# Editing a minibinder against a peptidase A1 domain-containing protein

The target is a peptidase A1 domain-containing protein from the gambiae species complex, possibly just one domain of it. Its binding site combines exposed backbone with hydrophobic side chains from strands, loops and a helix.

Target sequence: MNFFCDYEDSCSATSYESSVRSSMQWPISKKSVIKLPIGDRTKPYSSLLVATGSAISFLAVNRKKLPNLRHKDAMAWKCNPDGIVHTLGTATYNLCFGRTTIKHEFHLVHNLVNLEYDGMLGCDFVVKYGCSINFERYLITMNFD

Starting 63-residue binder: MEEEIEKHIIKFFKPKKVEKLDEPNTFQLTLKSGKKIIFKLSYLEKIGSDPPDIDFFFEIEEN

Predicted starting complex, target first:
């Protein structure tokens, strides 16, 4: 059980305010992967690794042309072991947690190094929504505004 | 760097114990229940950054 959940239903001391926030729990796999539709609720489930050590979020896309891509943020990343990931730029997508939709910015890539995931949710998501992961109940808790 | 990784694991996952294993980039977490899980670390380095901009992620295996 997440230790933060023991105190007045607050999920994070640093993110706690008097404002009302919606707590959502979502299934997370043994490999720290969540699955959800991206775009709209009718889309097939995509897999996202919750990557608490990454400052940014990544989304792998098909090699087809990507309208509305913001190219100014394109960059290259060296991945250990020896792999190179090229981001194409950024775009904002809808993350569909059931009937709750969260817009989130992703740095787009043609593929991820190991191809087990469709993308990664980094600290830009995890910190923003005060996320906590329970590997005994296999749940991630998120606090949406 | 390994000390910073262990501090990060403690901050976000709050295990009972974390141990660096002999295998490179490998950590074992003991959860408060006694359950053990294996974290495999991968680094992400932004090419051309100065100073070096290094992130990471974990892939998880059950022990």
């Amino acid at each position: 059980m997440n230790f933060f959940c023991d105190y007045e239903d607050s999920c994070s001391a640093t993110s706690y305010e008097s404002s009302v926030r919606s707590s959502m729990q979502w299934p997370i796999s043994k490999k720290s992967v969540i699955k959800l539709p991206i775009g709209d609720r009718t889309k097939p489930y995509s897999s996202l690794l919750v990557a608490t050590g990454s400052a940014i979020s990544f989304l792998a896309v098909n090699r087809k042309k990507l309208p509305n891509l913001r190219h100014k943020d394109a960059m290259a990343w060296k991945c250990n072991p020896d792999g190179i990931v090229h981001t194409l730029g950024t775009a904002t997508y809808n993350l569909c947690f059931g009937r709750t939709t969260i817009k989130h910015e992703f740095h787009l890539v043609h593929n991820l190094v190991n191809l087990e995931y469709d993308g990664m949710l980094g600290c830009d998501f995890v910190v923003k929504y005060g996320c906590s992961i329970n590997f005994e109940r296999y749940l991630i808790t998120m606090n949406f505004d | 760097m390994e000390e910073e990784i262990e501090k990060h694991i403690i901050k976000f996952f709050k295990p009972k114990k974390v141990e660096k294993l002999d295998e490179p980039n490998t950590f074992q977490l003991t959860l408060k229940s006694g359950k053990k899980i294996i974290f495999k670390l991968s680094y992400l380095e932004k090419i051309g950054s100065d100073p070096p901009d290094i992130d990471f992620f974990f892939e998880i295996e059950e022990n």

The binder's third strand pairs with the target's backbone between Ala76 and Asn80, and its fourth with target Gly53 and Ser54. Its helix rests against target Thr52 and Val126, while several of its side chains gather around target Phe135. Nothing here was measured: both the structures and the effects on binding are computed. Each mutant is compared with the working design, the best one so far.

## L31F + I47D

Binder Leu31, in the second strand, packs on target Phe135 and Glu136. Binder Ile47, in a loop, pairs with the backbone of target Ala76 and also touches Trp77, Lys78 and Ile84. The mutant scores far below the starting design and has no reliable binding pose. Extra bulk at 31 or a charge in a largely nonpolar contact at 47 could be responsible.

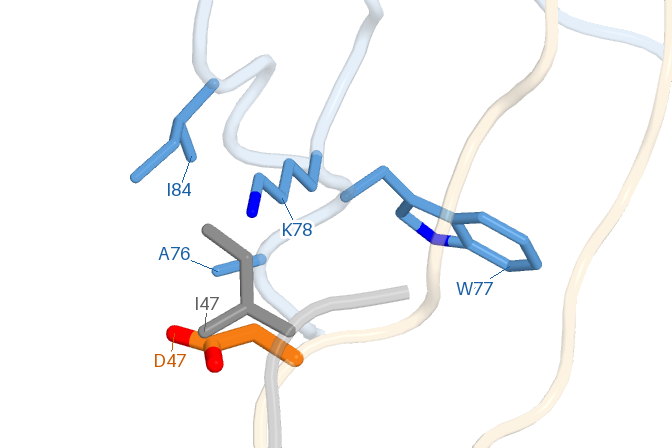
I47D beside target Ala76, Trp77, Lys78 and Ile84, with the old side chain gray, the new one orange and target residues blue. Throughout, dashed lines are the polar contacts of just the one model drawn; the discussion ignores those that don't recur across predictions.

## I9K

Ile9, in the binder's helix, makes no lasting target contact. Replacing it with lysine is predicted to be strongly deleterious, leaving the binder's placement uncertain. Contacts do not explain this; perhaps isoleucine supports the binder's own fold.

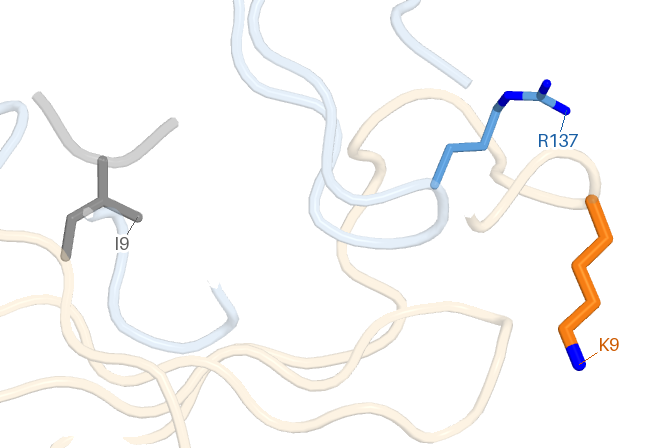
I9K laid onto the earlier design's pose, near target Arg137.

## E62Y

Binder Glu62, in the fourth strand, packs and forms a salt bridge with target Lys30, and hydrogen-bonds to target Tyr138. The tyrosine mutant scores far lower, with no dependable pose. A bulky, neutral ring probably cannot stand in for the carboxylate beside that lysine.

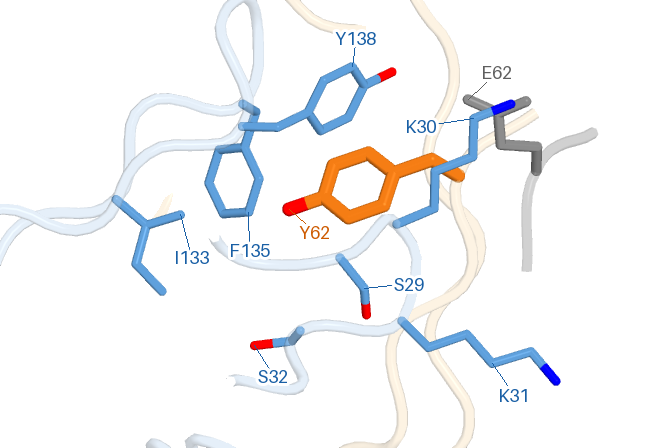
E62Y with target Lys30, Lys31 and Tyr138.

## S42R

Binder Ser42, in the third strand, only grazes target Asn80. With arginine here, the mutant scores above the starting design and becomes the working design.

Arg42 hydrogen-bonds to the backbone of target Asn80 and packs on Pro81, so its longer reach may be what helps. Elsewhere, binder Phe13 gains target Ile133 and binder Lys32 makes a backbone hydrogen bond to target Glu136. Some contacts with target Ala51, Tyr117 and Tyr138 are lost.

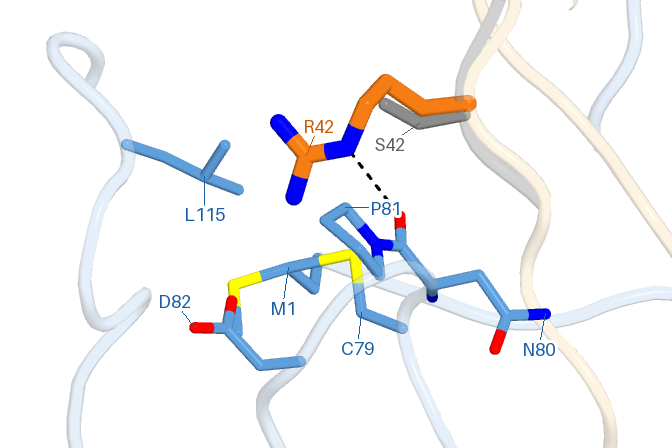
S42R near target Asn80, Pro81 and Asp82.

## L31H + R42K

These edits replace the binder's leucine on target Phe135 and Glu136 and its new arginine on target Asn80 and Pro81. Together they are predicted to be highly deleterious, and no convincing complex emerges. Histidine is more polar than leucine, and lysine keeps arginine's charge with fewer hydrogen-bond donors; either could matter.

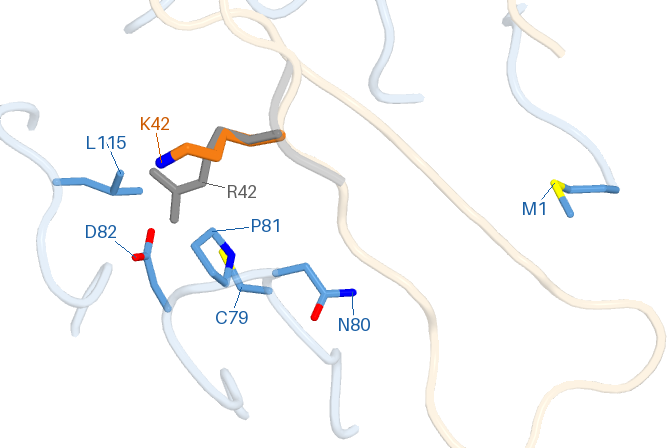
R42K near target Asn80 and Pro81.

## F13M + L44Q

Phe13, in the binder's helix, lies on target Ile133 and Phe135, while Leu44, in its third strand, touches target Cys79. The mutant falls far below the working design in score and lacks a trustworthy pose. Both losing a ring and putting an amide on a nonpolar surface are plausible causes.

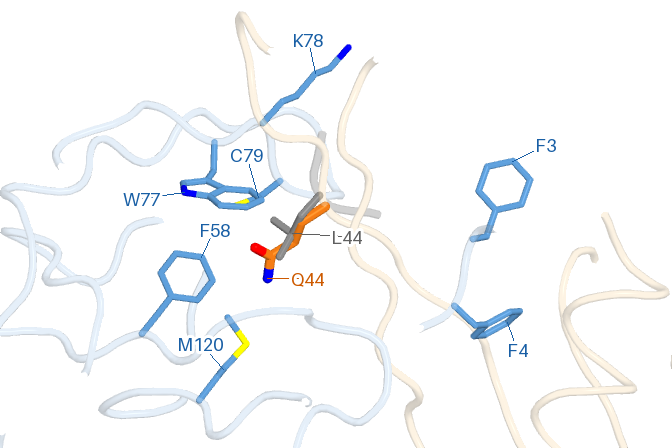
L44Q among target Trp77, Cys79 and Met120.

## I5V

Ile5, in the binder's helix, has no regular partner on the target. The edit is predicted to be about neutral and is not kept. Valine makes no steady contact either, and removing one carbon here seems to matter little.

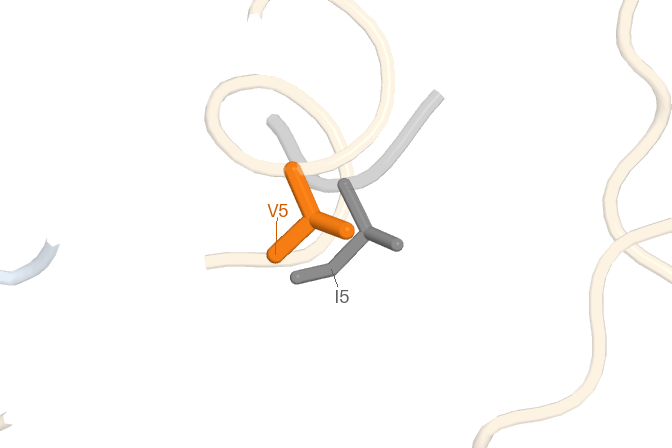
I5V, with no target residue close enough to be drawn.

## L44I

Here binder Leu44, which packs on target Cys79, changes alone, to its isomer. The mutant scores below the working design. Ile44 touches target Trp77 instead; binder Tyr43 stops packing on target Asn80, though binder Phe57 regains target Ala51. Branching closer to the backbone may fit this surface less well.

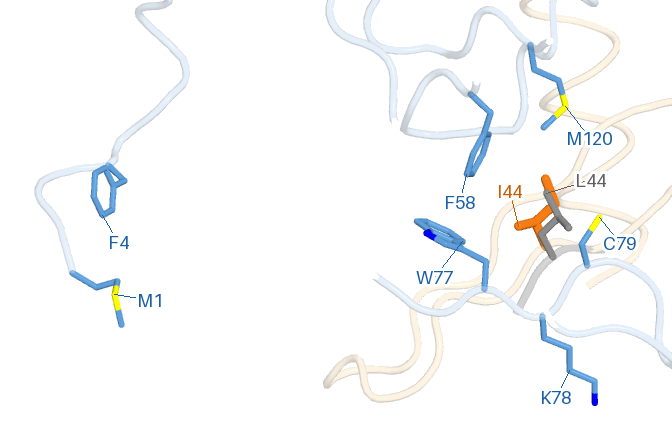
L44I beside target Trp77, Lys78 and Cys79.

## F12I + I54T

Phe12, in the binder's helix, packs on target Tyr7, Thr52 and Val126. Ile54, in its fourth strand, just brushes target Phe3 and Phe4. The pair is predicted to be severely deleterious, with no well-defined pose. Both edits remove nonpolar surface, and their effects cannot be separated.

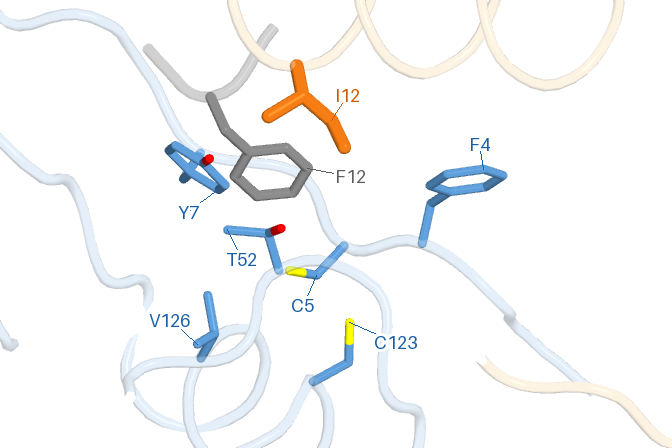
F12I near target Tyr7, Thr52 and Val126.

## F12K

Binder Phe12 now changes alone, giving up the ring that meets target Tyr7, Thr52 and Val126. This mutant scores far below the working design and cannot be placed reliably. A flexible, charged side chain is probably a poor match for this mostly nonpolar patch.

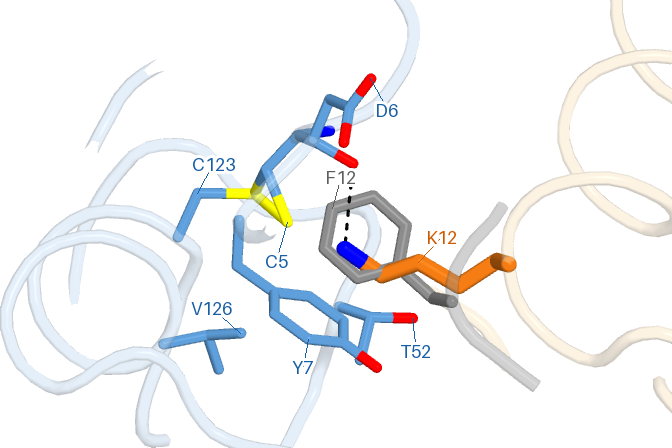
F12K near target Tyr7, Thr52, Cys123 and Val126.

## D55Y + F56M

Both positions are in the binder's fourth strand. Asp55 touches target Phe4 and Ser54 and hydrogen-bonds to the backbone of target Ala55. Phe56 pairs with the backbone of target Gly53 and Ser54 and packs on Gly53. The combination is predicted to be very deleterious, and the pose becomes uncertain. Either edit might disturb the strand pairing.

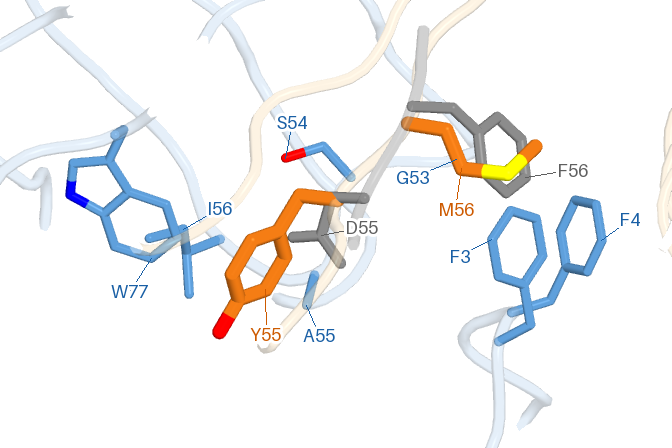
D55Y + F56M beside target Gly53, Ser54 and Ala55.

## L31A

This edit trims the binder leucine resting on target Phe135 and Glu136 to a methyl group. The mutant scores far lower, without a credible pose. Leucine itself evidently matters, probably by filling space against Phe135, and its loss could also account for the earlier pairs that replaced it.

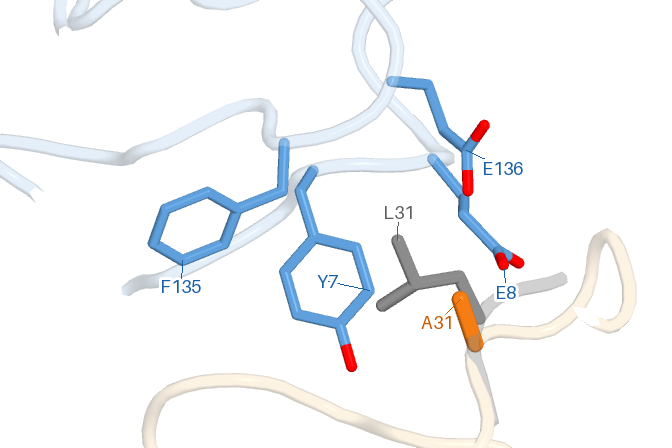
L31A next to target Phe135 and Glu136.

## D55M + F58Y

Binder Asp55 contacts target Phe4, Ser54 and Ala55, while binder Phe58, on the same strand, only skims target Leu49 and Thr52. The edits are predicted to be strongly deleterious, and no clear binding mode is found. The added hydroxyl at 58 may be hard to accommodate, but neither edit is tested alone.

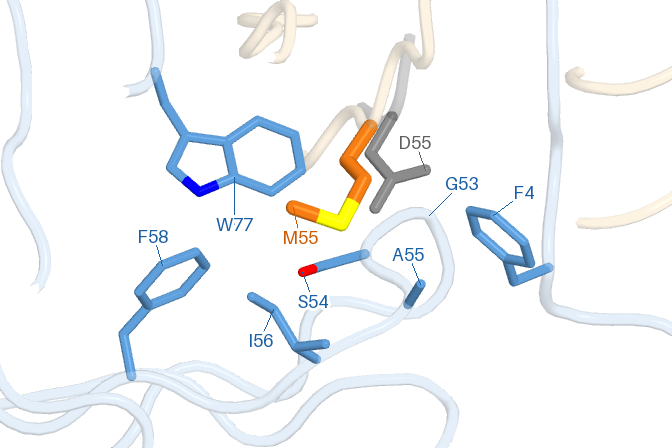
D55M near target Ser54, Ala55 and Trp77.

## K35G

Lys35, in the binder's third strand, hydrogen-bonds to target Tyr138. With glycine, the mutant scores below the working design. The position no longer holds any steady contact, and glycine's flexibility may also loosen the strand.

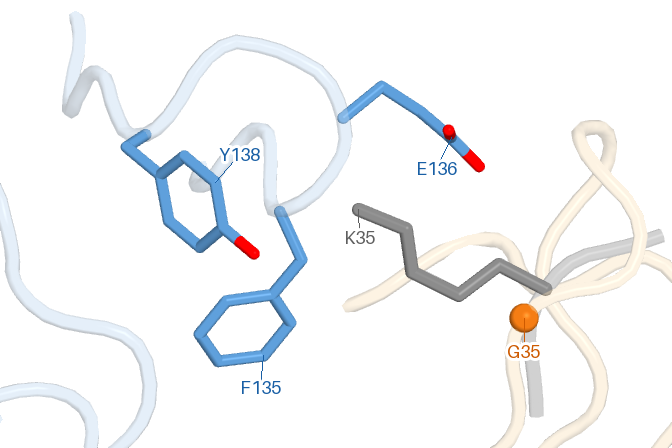
K35G with target Phe135, Glu136 and Tyr138.

## F13Y

This edit adds a hydroxyl to the binder ring that packs on target Ile133 and Phe135. It is predicted to be strongly beneficial, and the mutant, which retains S42R, becomes the working design.

Tyr13 keeps both contacts and also packs on and hydrogen-bonds to target Thr52. Binder Phe12 gains target Cys123 and Val127, and binder Asp55 gains target Trp77. The hydroxyl probably anchors the helix by finding a polar partner without sacrificing the ring's packing.

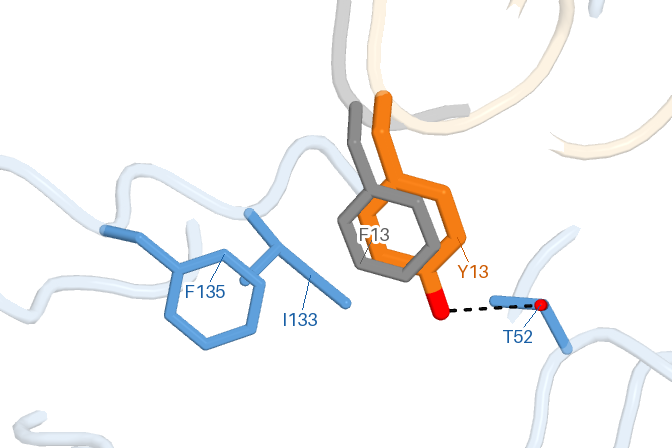
F13Y among target Thr52, Ile133 and Phe135.

## I37N

Ile37, in the binder's third strand, packs on target Phe135. The asparagine mutant scores far below the working design. Asn37 makes no lasting contact, binder Lys35 loses its hydrogen bond to the Phe135 backbone, and binder Phe12 loses target Cys123 and Val127. A polar amide seems to unsettle the whole hydrophobic cluster.

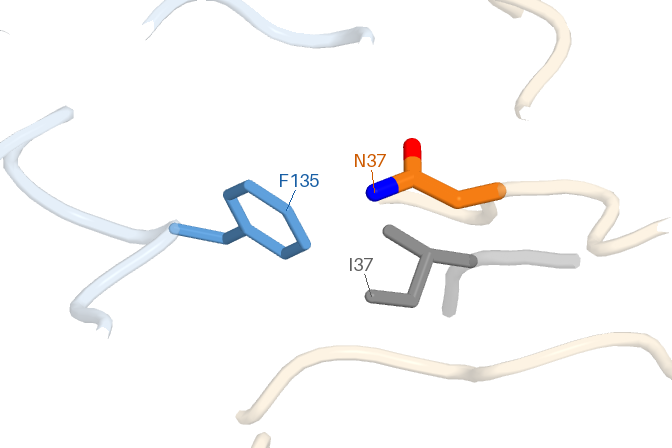
I37N beside target Phe135.

## D55L + F57Y

Binder Asp55 now packs on target Ser54 and Trp77 and hydrogen-bonds to the Ala55 backbone. Binder Phe57, also in the fourth strand, lies on target Leu49, Cys79 and Met120. The mutant scores above the working design and takes its place.

Leu55 gives up the hydrogen bond but packs on target Ser54, Ala55, Ile56, Phe58 and Trp77. Tyr57 keeps target Leu49 and Met120 and exchanges Cys79 for Ala51. Broader nonpolar packing at 55 may help, though neither edit can be credited alone. The earlier pairs with tyrosine or methionine there warn against assuming any hydrophobic residue will do.

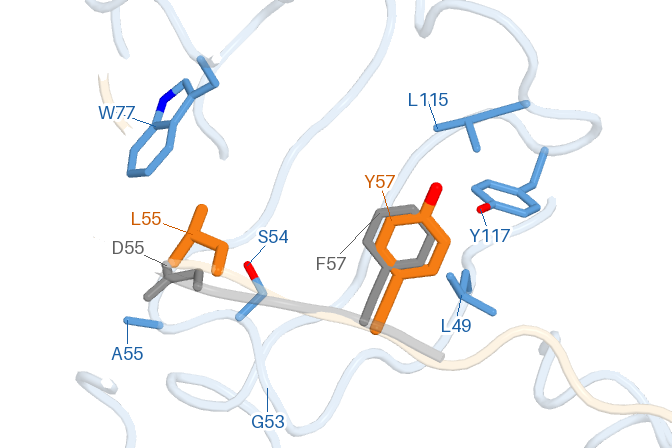
D55L + F57Y near target Leu49, Ser54, Ala55 and Trp77.

## I9K

Lysine again replaces binder Ile9, which still has no steady target contact in the updated working design. Once more the edit is predicted to be highly deleterious, with no reliable pose. The intervening gains do not rescue it, consistent with a role for Ile9 within the binder.

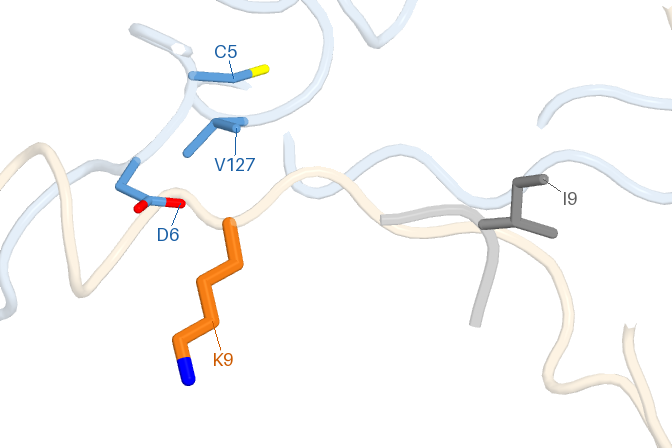
I9K laid onto the earlier design's pose, near target Cys5, Asp6 and Val127.

## The final design

The best design carries F13Y + S42R + D55L + F57Y. It scores far above the start, and its interface is predicted with confidence.

Final sequence: MEEEIEKHIIKFYKPKKVEKLDEPNTFQLTLKSGKKIIFKLRYLEKIGSDPPDILFYFEIEEN

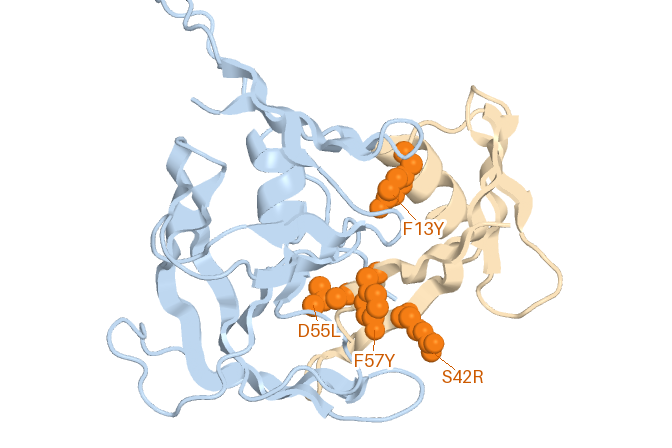
The final complex, with the target pale blue, the binder pale orange and side chains that differ from the start as orange spheres.

## What this target wants

The predictions favor hydrophobic packing around target Phe135, supplied by binder Leu31, Ile37 and Phe39. In the binder's helix they favor Phe12 against target Cys123, Val126 and Val127, and Tyr13, whose ring meets Ile133 and Phe135 while its hydroxyl presumably supplies the bond to Thr52.

Backbone pairing persists throughout the accepted designs, through binder Tyr43, Glu45, Ile47 and Phe56. Alongside it, the predictions prefer leucine to isoleucine at binder position 44 and support Leu55 with Tyr57 as a pair. At the polar margins they favor binder Lys35 and Glu62, near target Tyr138 and Lys30. They also prefer arginine to serine at 42, although its contacts do not persist in the final complex.

The edits predicted to be worth avoiding shrink binder Leu31, put charged or polar groups at 12 or 37, or remove Lys35 or the acid at 62. Lysine at 9 is also disfavored, so a position without target contacts is not necessarily free to change.